Minibinder variants against an XRE family transcriptional regulator

The surface covered by this binder was a patch of helices and loops on an XRE family transcriptional regulator from Alphaproteobacteria. It offered two tryptophans, a phenylalanine and several aliphatic side chains, along with acidic residues and accessible backbone groups.

The target's sequence was: MTPFGYKMRQLRADKNVTQQQQADFLGVSKAYISALENGARGKPSTVLVDQICVWLGLIWDDAEELKRLATLSHPKPTIDVRKHTPDAVMLANMMAQNIERLDDQDCRLLLTALEKRLR

The starting minibinder, 93 residues long, was: SASHAARLALLKDQAEKLEKSIELGKEYRKEIKKAKSQGDKEAVAAKYAEKIAEVMGQKISPEKMLKNFDRYFKEMKEMYDKVKAAIAKLEAQ

A model of the two together, with the target as the first chain:
């Protein structure tokens, strides 16, 4: 499940709306929404995310957060390291080769460290 | 249909909330201009962030509102226009 998908489930629960109601509003199938949430159809488009913000009345911080999570929900992200240092090249390749061996706790620790460096 | 009626009701509720929040934003702008000190500006921002948060059903940062209000207000009006357009399109069906 992508970060976008997890957030969408929380938002639907909070607003007491169903996935079918969402599909009906957006003019797509329920299966399409499930596939987006699981990453099977790529990251959500900006147009779709804007429509969801309209549908749920998300403004300012809440809209920005959903948009941010959508950009972090690409199921097959690409990292071009051709112009980077040896450590950056190694980091990207170690992540690509080993991501499936990291548990949730490992991923949480690495995310926290990365977010701290990017402040 | 029932699905059509539910979609329309949700959009009309969003339009009402946005309309109320836009009016609160206009009041905020008037009061922030009258504020004489940074403390007064922070108090005005806290007051209106709480009012808008209650209307919209989401948390609003007073600090971000004070800093970013012109952009935020424009974005809110643009969303209102989109909601109104969606209502009109749905009613034409």
């Amino acid at each position: 499940m992508t970060p976008f998908g997890y957030k969408m489930r929380q938002l639907r629960a909070d607003k007491n709306v169903t996935q079918q109601q969402q599909a009906d509003f957006l003019g797509v199938s329920k299966a399409y929404i499930s596939a987006l949430e699981n990453g099977a159809r790529g990251k959500p488009s900006t147009v779709l995310v804007d429509q969801i913000c309209v549908w749920l009345g998300l403004i300012w911080d809440d809209a920005e957060e959903l948009k941010r999570l959508a950009t972090l929900s690409h199921p097959k992200p690409t990292i071009d390291v051709r112009k980077h240092t040896p450590d950056a090249v190694m980091l990207a390749n170690m992540m690509a080769q080993n991501i499936e061996r990291l548990d949730d706790q490992d991923c949480r620790l690495l995310l926290t460290a990365l977010e701290k460096r990017l402040r | 249909s029932a699905s059509h009626a539910a979609r329309l009701a949700l959009l009309k509720d969003q339009a009402e909330k946005l309309e109320k929040s836009i009016e609160l934003g206009k009041e905020y702008r008037k009061e922030i201009k009258k504020a004489k000190s940074q403390g007064d500006k922070e108090a005005v921002a806290a007051k209106y962030a709480e009012k808008i948060a209650e209307v919209m059903g989401q948390k609003i940062s007073p600090e971000k509102m004070l800093k970013n209000f012109d952009r935020y207000f424009k974005e809110m009006k643009e969303m209102y226009d989109k909601v109104k357009a969606a209502i009109a399109k749905l009613e034409a069906q």

All structures and binding outcomes here were computed, and none was measured. Each trial mutated the best design so far, which we will call the baseline.

With M56F, in its second helix, the binder was predicted to hold the target about as tightly as before. Methionine had rested against target I59, and phenylalanine did the same, so the ring brought no evident advantage. The starting design remained the baseline.

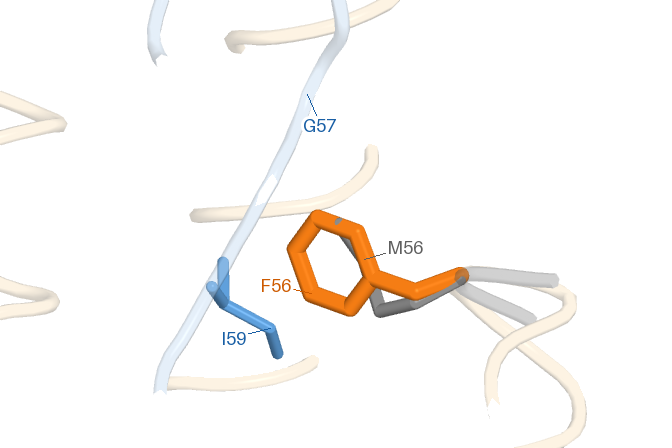
M56F beside target G57 and I59, with the old side chain gray, the new one orange and target residues blue. These views use one predicted model apiece and draw its polar contacts as dashes; the text goes by what most predictions agree on, which may be fewer bonds.

The binder carrying Q58L outperformed the baseline in predicted binding. This loop glutamine had hydrogen-bonded to the backbone of target I59 and touched I59 and D62. Leucine, whose side chain cannot form that bond, lay against target W60 instead. Binder E75 also met W60, while binder M56, M65 and Y72 lost contacts. Covering the tryptophan may have outweighed those losses. Q58L was carried forward.

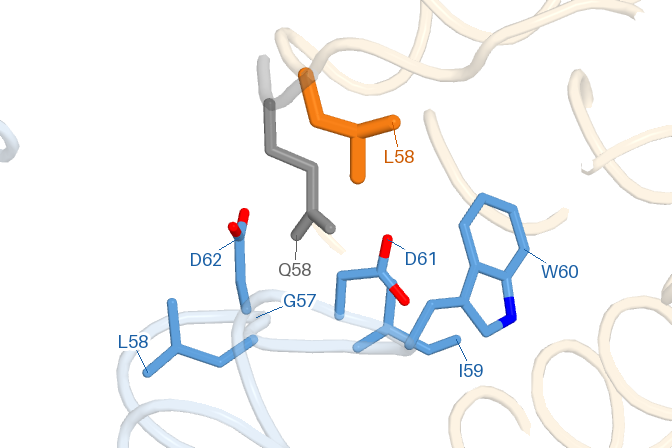
Q58L with the target stretch from G57 to D62.

When M79V was introduced, modelled binding weakened sharply. From the binder's third helix, methionine had reached target C53, V54 and I59. Short, branched valine plausibly could not span that patch, but the variant could not be placed reliably on the target, so its contacts were unknown.

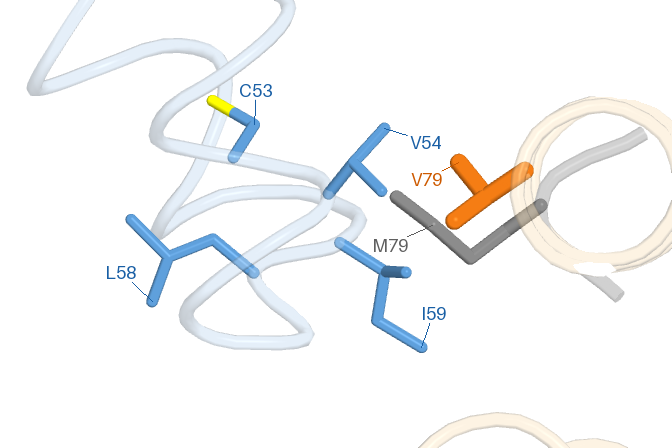
M79V near target C53, V54, L58 and I59.

Predicted affinity following I52E turned out far lower. Isoleucine in the binder's second helix had leaned on target W60, and the glutamate variant gave no trustworthy arrangement of the complex. A likely reason was the cost of putting a charge where a nonpolar side chain had covered the ring.

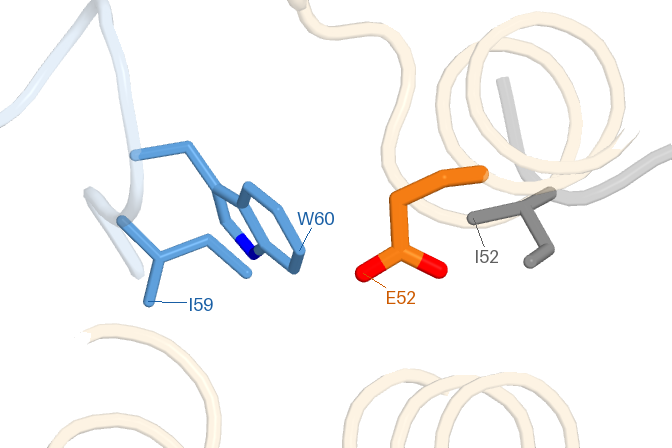
I52E near target I59 and W60.

The computed effect of M56L on binding was roughly neutral. In this baseline, methionine only grazed target I59, whereas leucine settled against W60. The new contact brought no clear benefit, and methionine stayed.

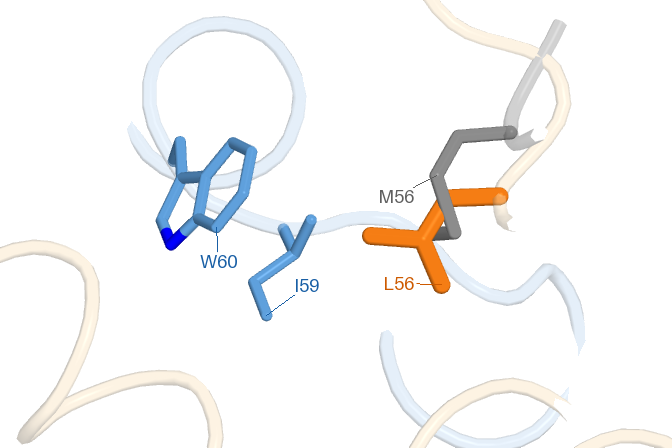
M56L beside target I59 and W60.

With Q14N/Y72R, the binder was predicted to grip more tightly. In its first helix, asparagine kept glutamine's hydrogen bond to the backbone of target W55 and added contact with G57. In its third helix, arginine preserved tyrosine's packing against target W60 and the hydrogen bond from its own backbone to that residue, while adding a salt bridge to D61.

Binder L18 and M56 now touched target I59, and binder L58 moved there from W60. A positive charge seemed well suited to this acidic edge, but neither mutation was tested alone, so neither could take the credit. Both entered the baseline.

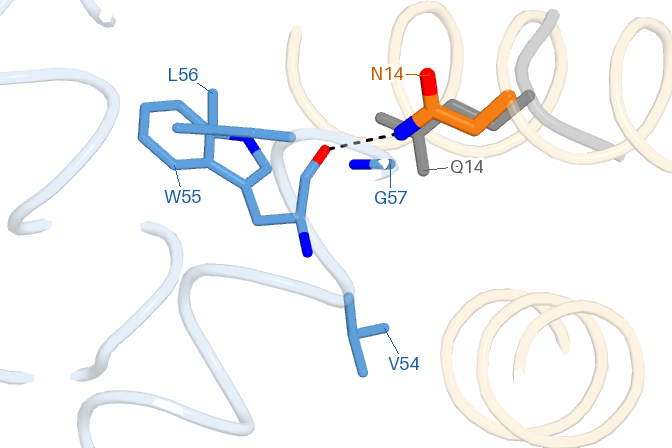
Q14N with target V54, W55, L56 and G57.

The variant carrying L10S fell short of that baseline in predicted binding. Leucine in the first helix had covered part of target W55, which the small, polar serine scarcely reached. Binder N14 also lost its contact with target G57. The tryptophan apparently needed a larger nonpolar partner.

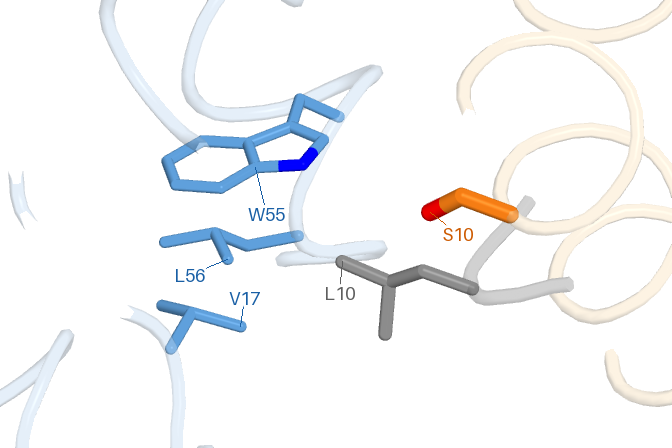
L10S near target V17, W55 and L56.

When V83Y went into the third helix, computed binding weakened. Valine had only brushed target V54, while tyrosine pressed against it and hydrogen-bonded to the backbones of V54 and G57. However, binder N14 lost its bond to target W55 and its contact with G57, and binder L18 left target I59. The bulky ring may have gained its contacts at its neighbours' expense.

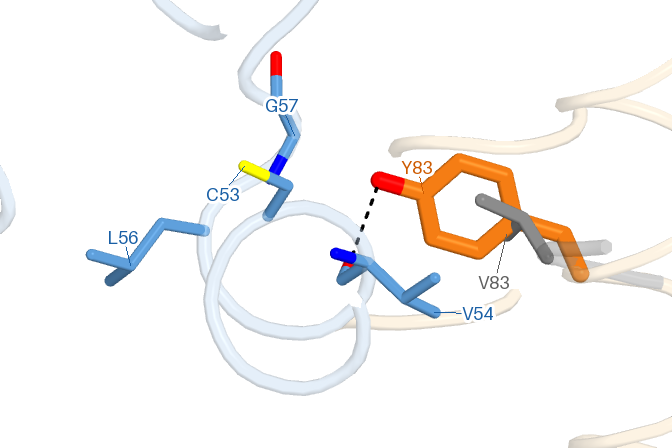
V83Y with target C53, V54, L56 and G57.

Modelled affinity following M79L was essentially unchanged. Leucine retained target V54 and I59 but not C53, and binder L18, M56 and L58 all lost touch with I59. Set beside valine, this suggested that the position needed nonpolar reach more than methionine itself. The baseline kept M79.

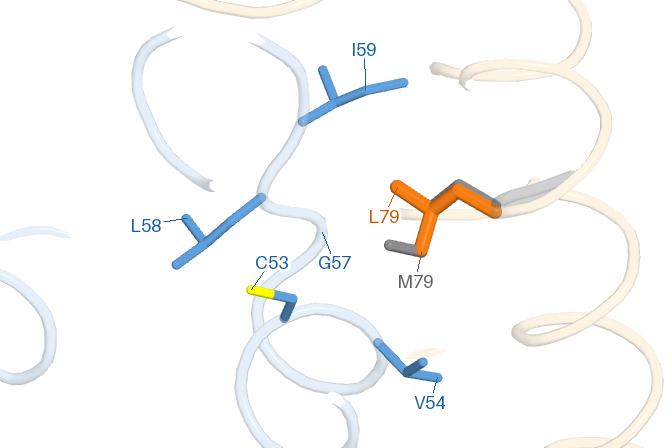
M79L among target C53, V54, G57, L58 and I59.

The predicted effect of L58Q was favorable. Leucine had been touching target I59, and the restored glutamine kept that contact, bonded to the I59 backbone and reached D62. Binder R72 gained a salt bridge to target E64, although binder K64 lost its bridge to D61, and binder L18 and M79 parted from I59.

This reversed an earlier gain, yet it too became the baseline. The difference between the two comparisons was Q14N/Y72R, so the preferred loop residue apparently depended on the rest of the interface.

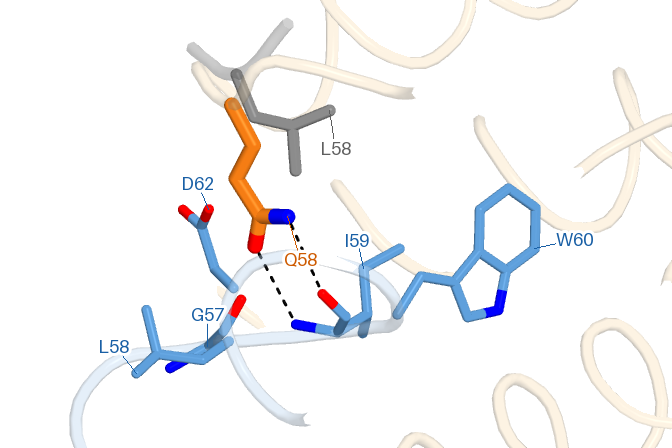
L58Q in the binder, with target G57, L58, I59, W60 and D62.

With Q58F, the binder was expected to bind much less tightly. Phenylalanine still lay against target I59 and D62 but gave up the backbone hydrogen bond. Binder L18, M76 and M79 all gained contact with I59, which evidently did not compensate.

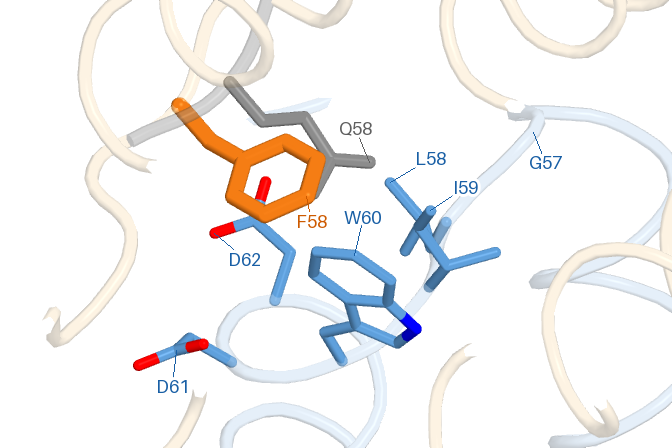
Q58F alongside target residues G57 through D62.

The binder carrying Q58W trailed the baseline badly in predicted binding. Tryptophan likewise touched target I59 and D62 without the backbone bond. Binder K64 regained its salt bridge to target D61, and binder M76 met I59. Against that, binder N14 lost a bond to the target V54 backbone, I52 left target W60, and R72 lost target E64. The large ring seemed to unsettle the wider interface.

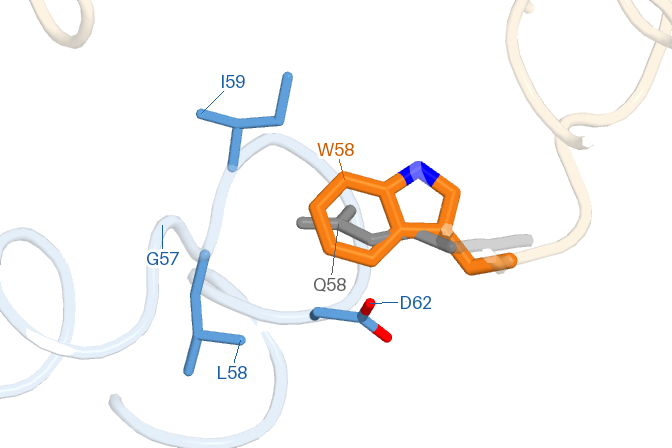
Q58W near target G57, L58, I59 and D62.

When Q58V was introduced, modelled binding weakened, though less than with the aromatics. Valine kept only the contact with target D62, losing both packing and hydrogen bonding at I59. All three replacements had removed that bond, which pointed to its value in this baseline.

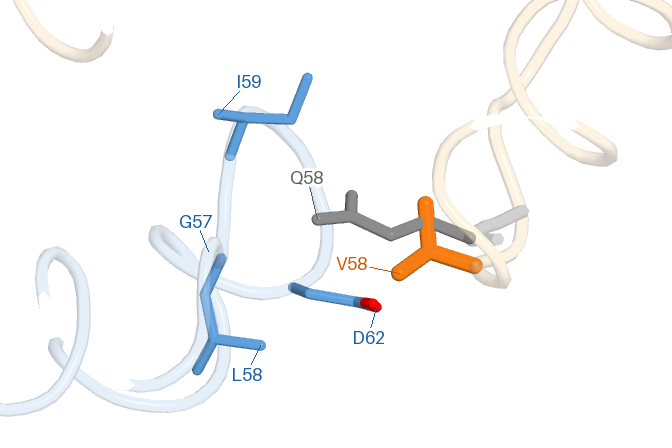
Q58V beside target G57, L58, I59 and D62.

Computed affinity following M76I came out lower. Methionine in the third helix had rested on target W60, and isoleucine touched both W60 and I59. Binder Q58 gained a bond to the target G57 backbone and binder A86 met target F25, while binder N14 lost its bond to V54. These mixed changes did not clearly explain the decline.

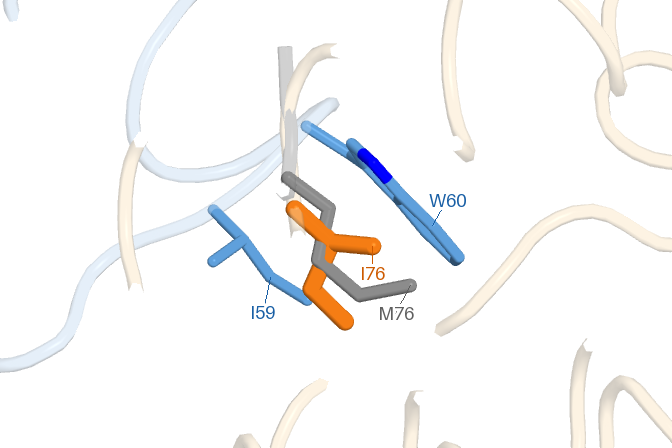
M76I next to target I59 and W60.

The predicted effect of I52V was negligible. Valine maintained isoleucine's contact with target W60, and binder M79 picked up target G57. A smaller nonpolar residue thus seemed acceptable where glutamate had not been, but the baseline kept isoleucine.

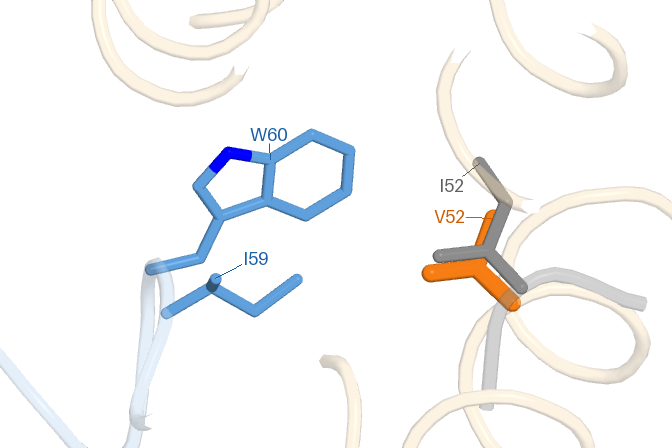
I52V next to target I59 and W60.

With R7N, the binder was predicted to hold the target more tightly. Arginine in the first helix had lain across target D24 and F25. Asparagine instead nestled against target Q21, hydrogen-bonding to its backbone and side chain and also to W55. Binder S3 gained contact with target D24, and binder M76 and M79 with I59. A short amide, able to donate and accept hydrogen bonds, probably matched this polar spot better. R7N was kept.

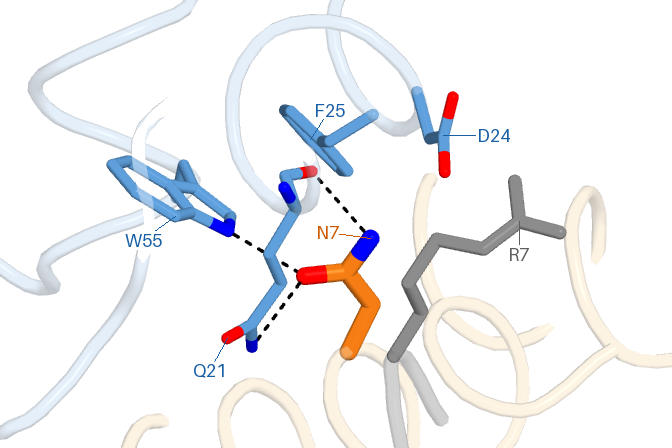
R7N with target Q21, D24, F25 and W55.

The best design overall was therefore R7N/Q14N/Y72R, with binder position 58 back at its original glutamine. It was predicted to bind far better than the start, and its interface was modelled with confidence.

Its sequence was: SASHAANLALLKDNAEKLEKSIELGKEYRKEIKKAKSQGDKEAVAAKYAEKIAEVMGQKISPEKMLKNFDRRFKEMKEMYDKVKAAIAKLEAQ

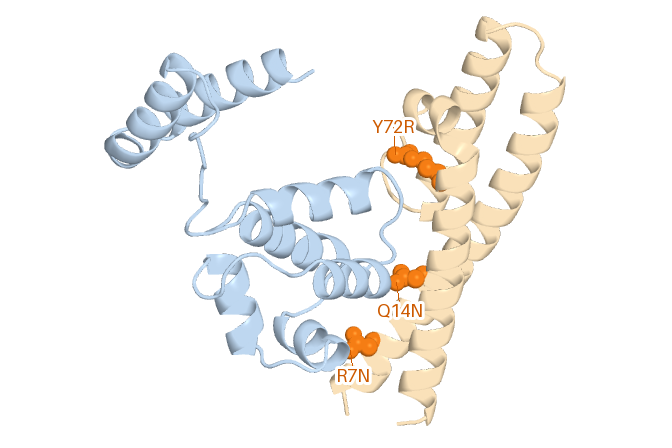
The whole final complex, with the target pale blue, the binder pale orange and the side chains of R7N/Q14N/Y72R as orange spheres.

So what did this target want from a binder? The predictions favored nonpolar cover for target V54, W55, I59 and W60. On the binder, that meant leucine at position 10, isoleucine or valine at 52, methionine over isoleucine at 76, and methionine or leucine at 79. Position 56 accepted methionine, leucine or phenylalanine.

Around that core, they favored well-placed polar groups: asparagine at binder position 7 for target Q21 and W55, and the jointly tested N14 and R72, facing the target's backbone and its acidic D61 and E64 respectively. With that pair present, glutamine was preferred at binder position 58, where it bonded to the target I59 backbone. The predictions argued against serine at binder position 10, a negative charge at 52, aromatics or valine at 58, valine at 79 and tyrosine at 83, even where the replacement added contacts.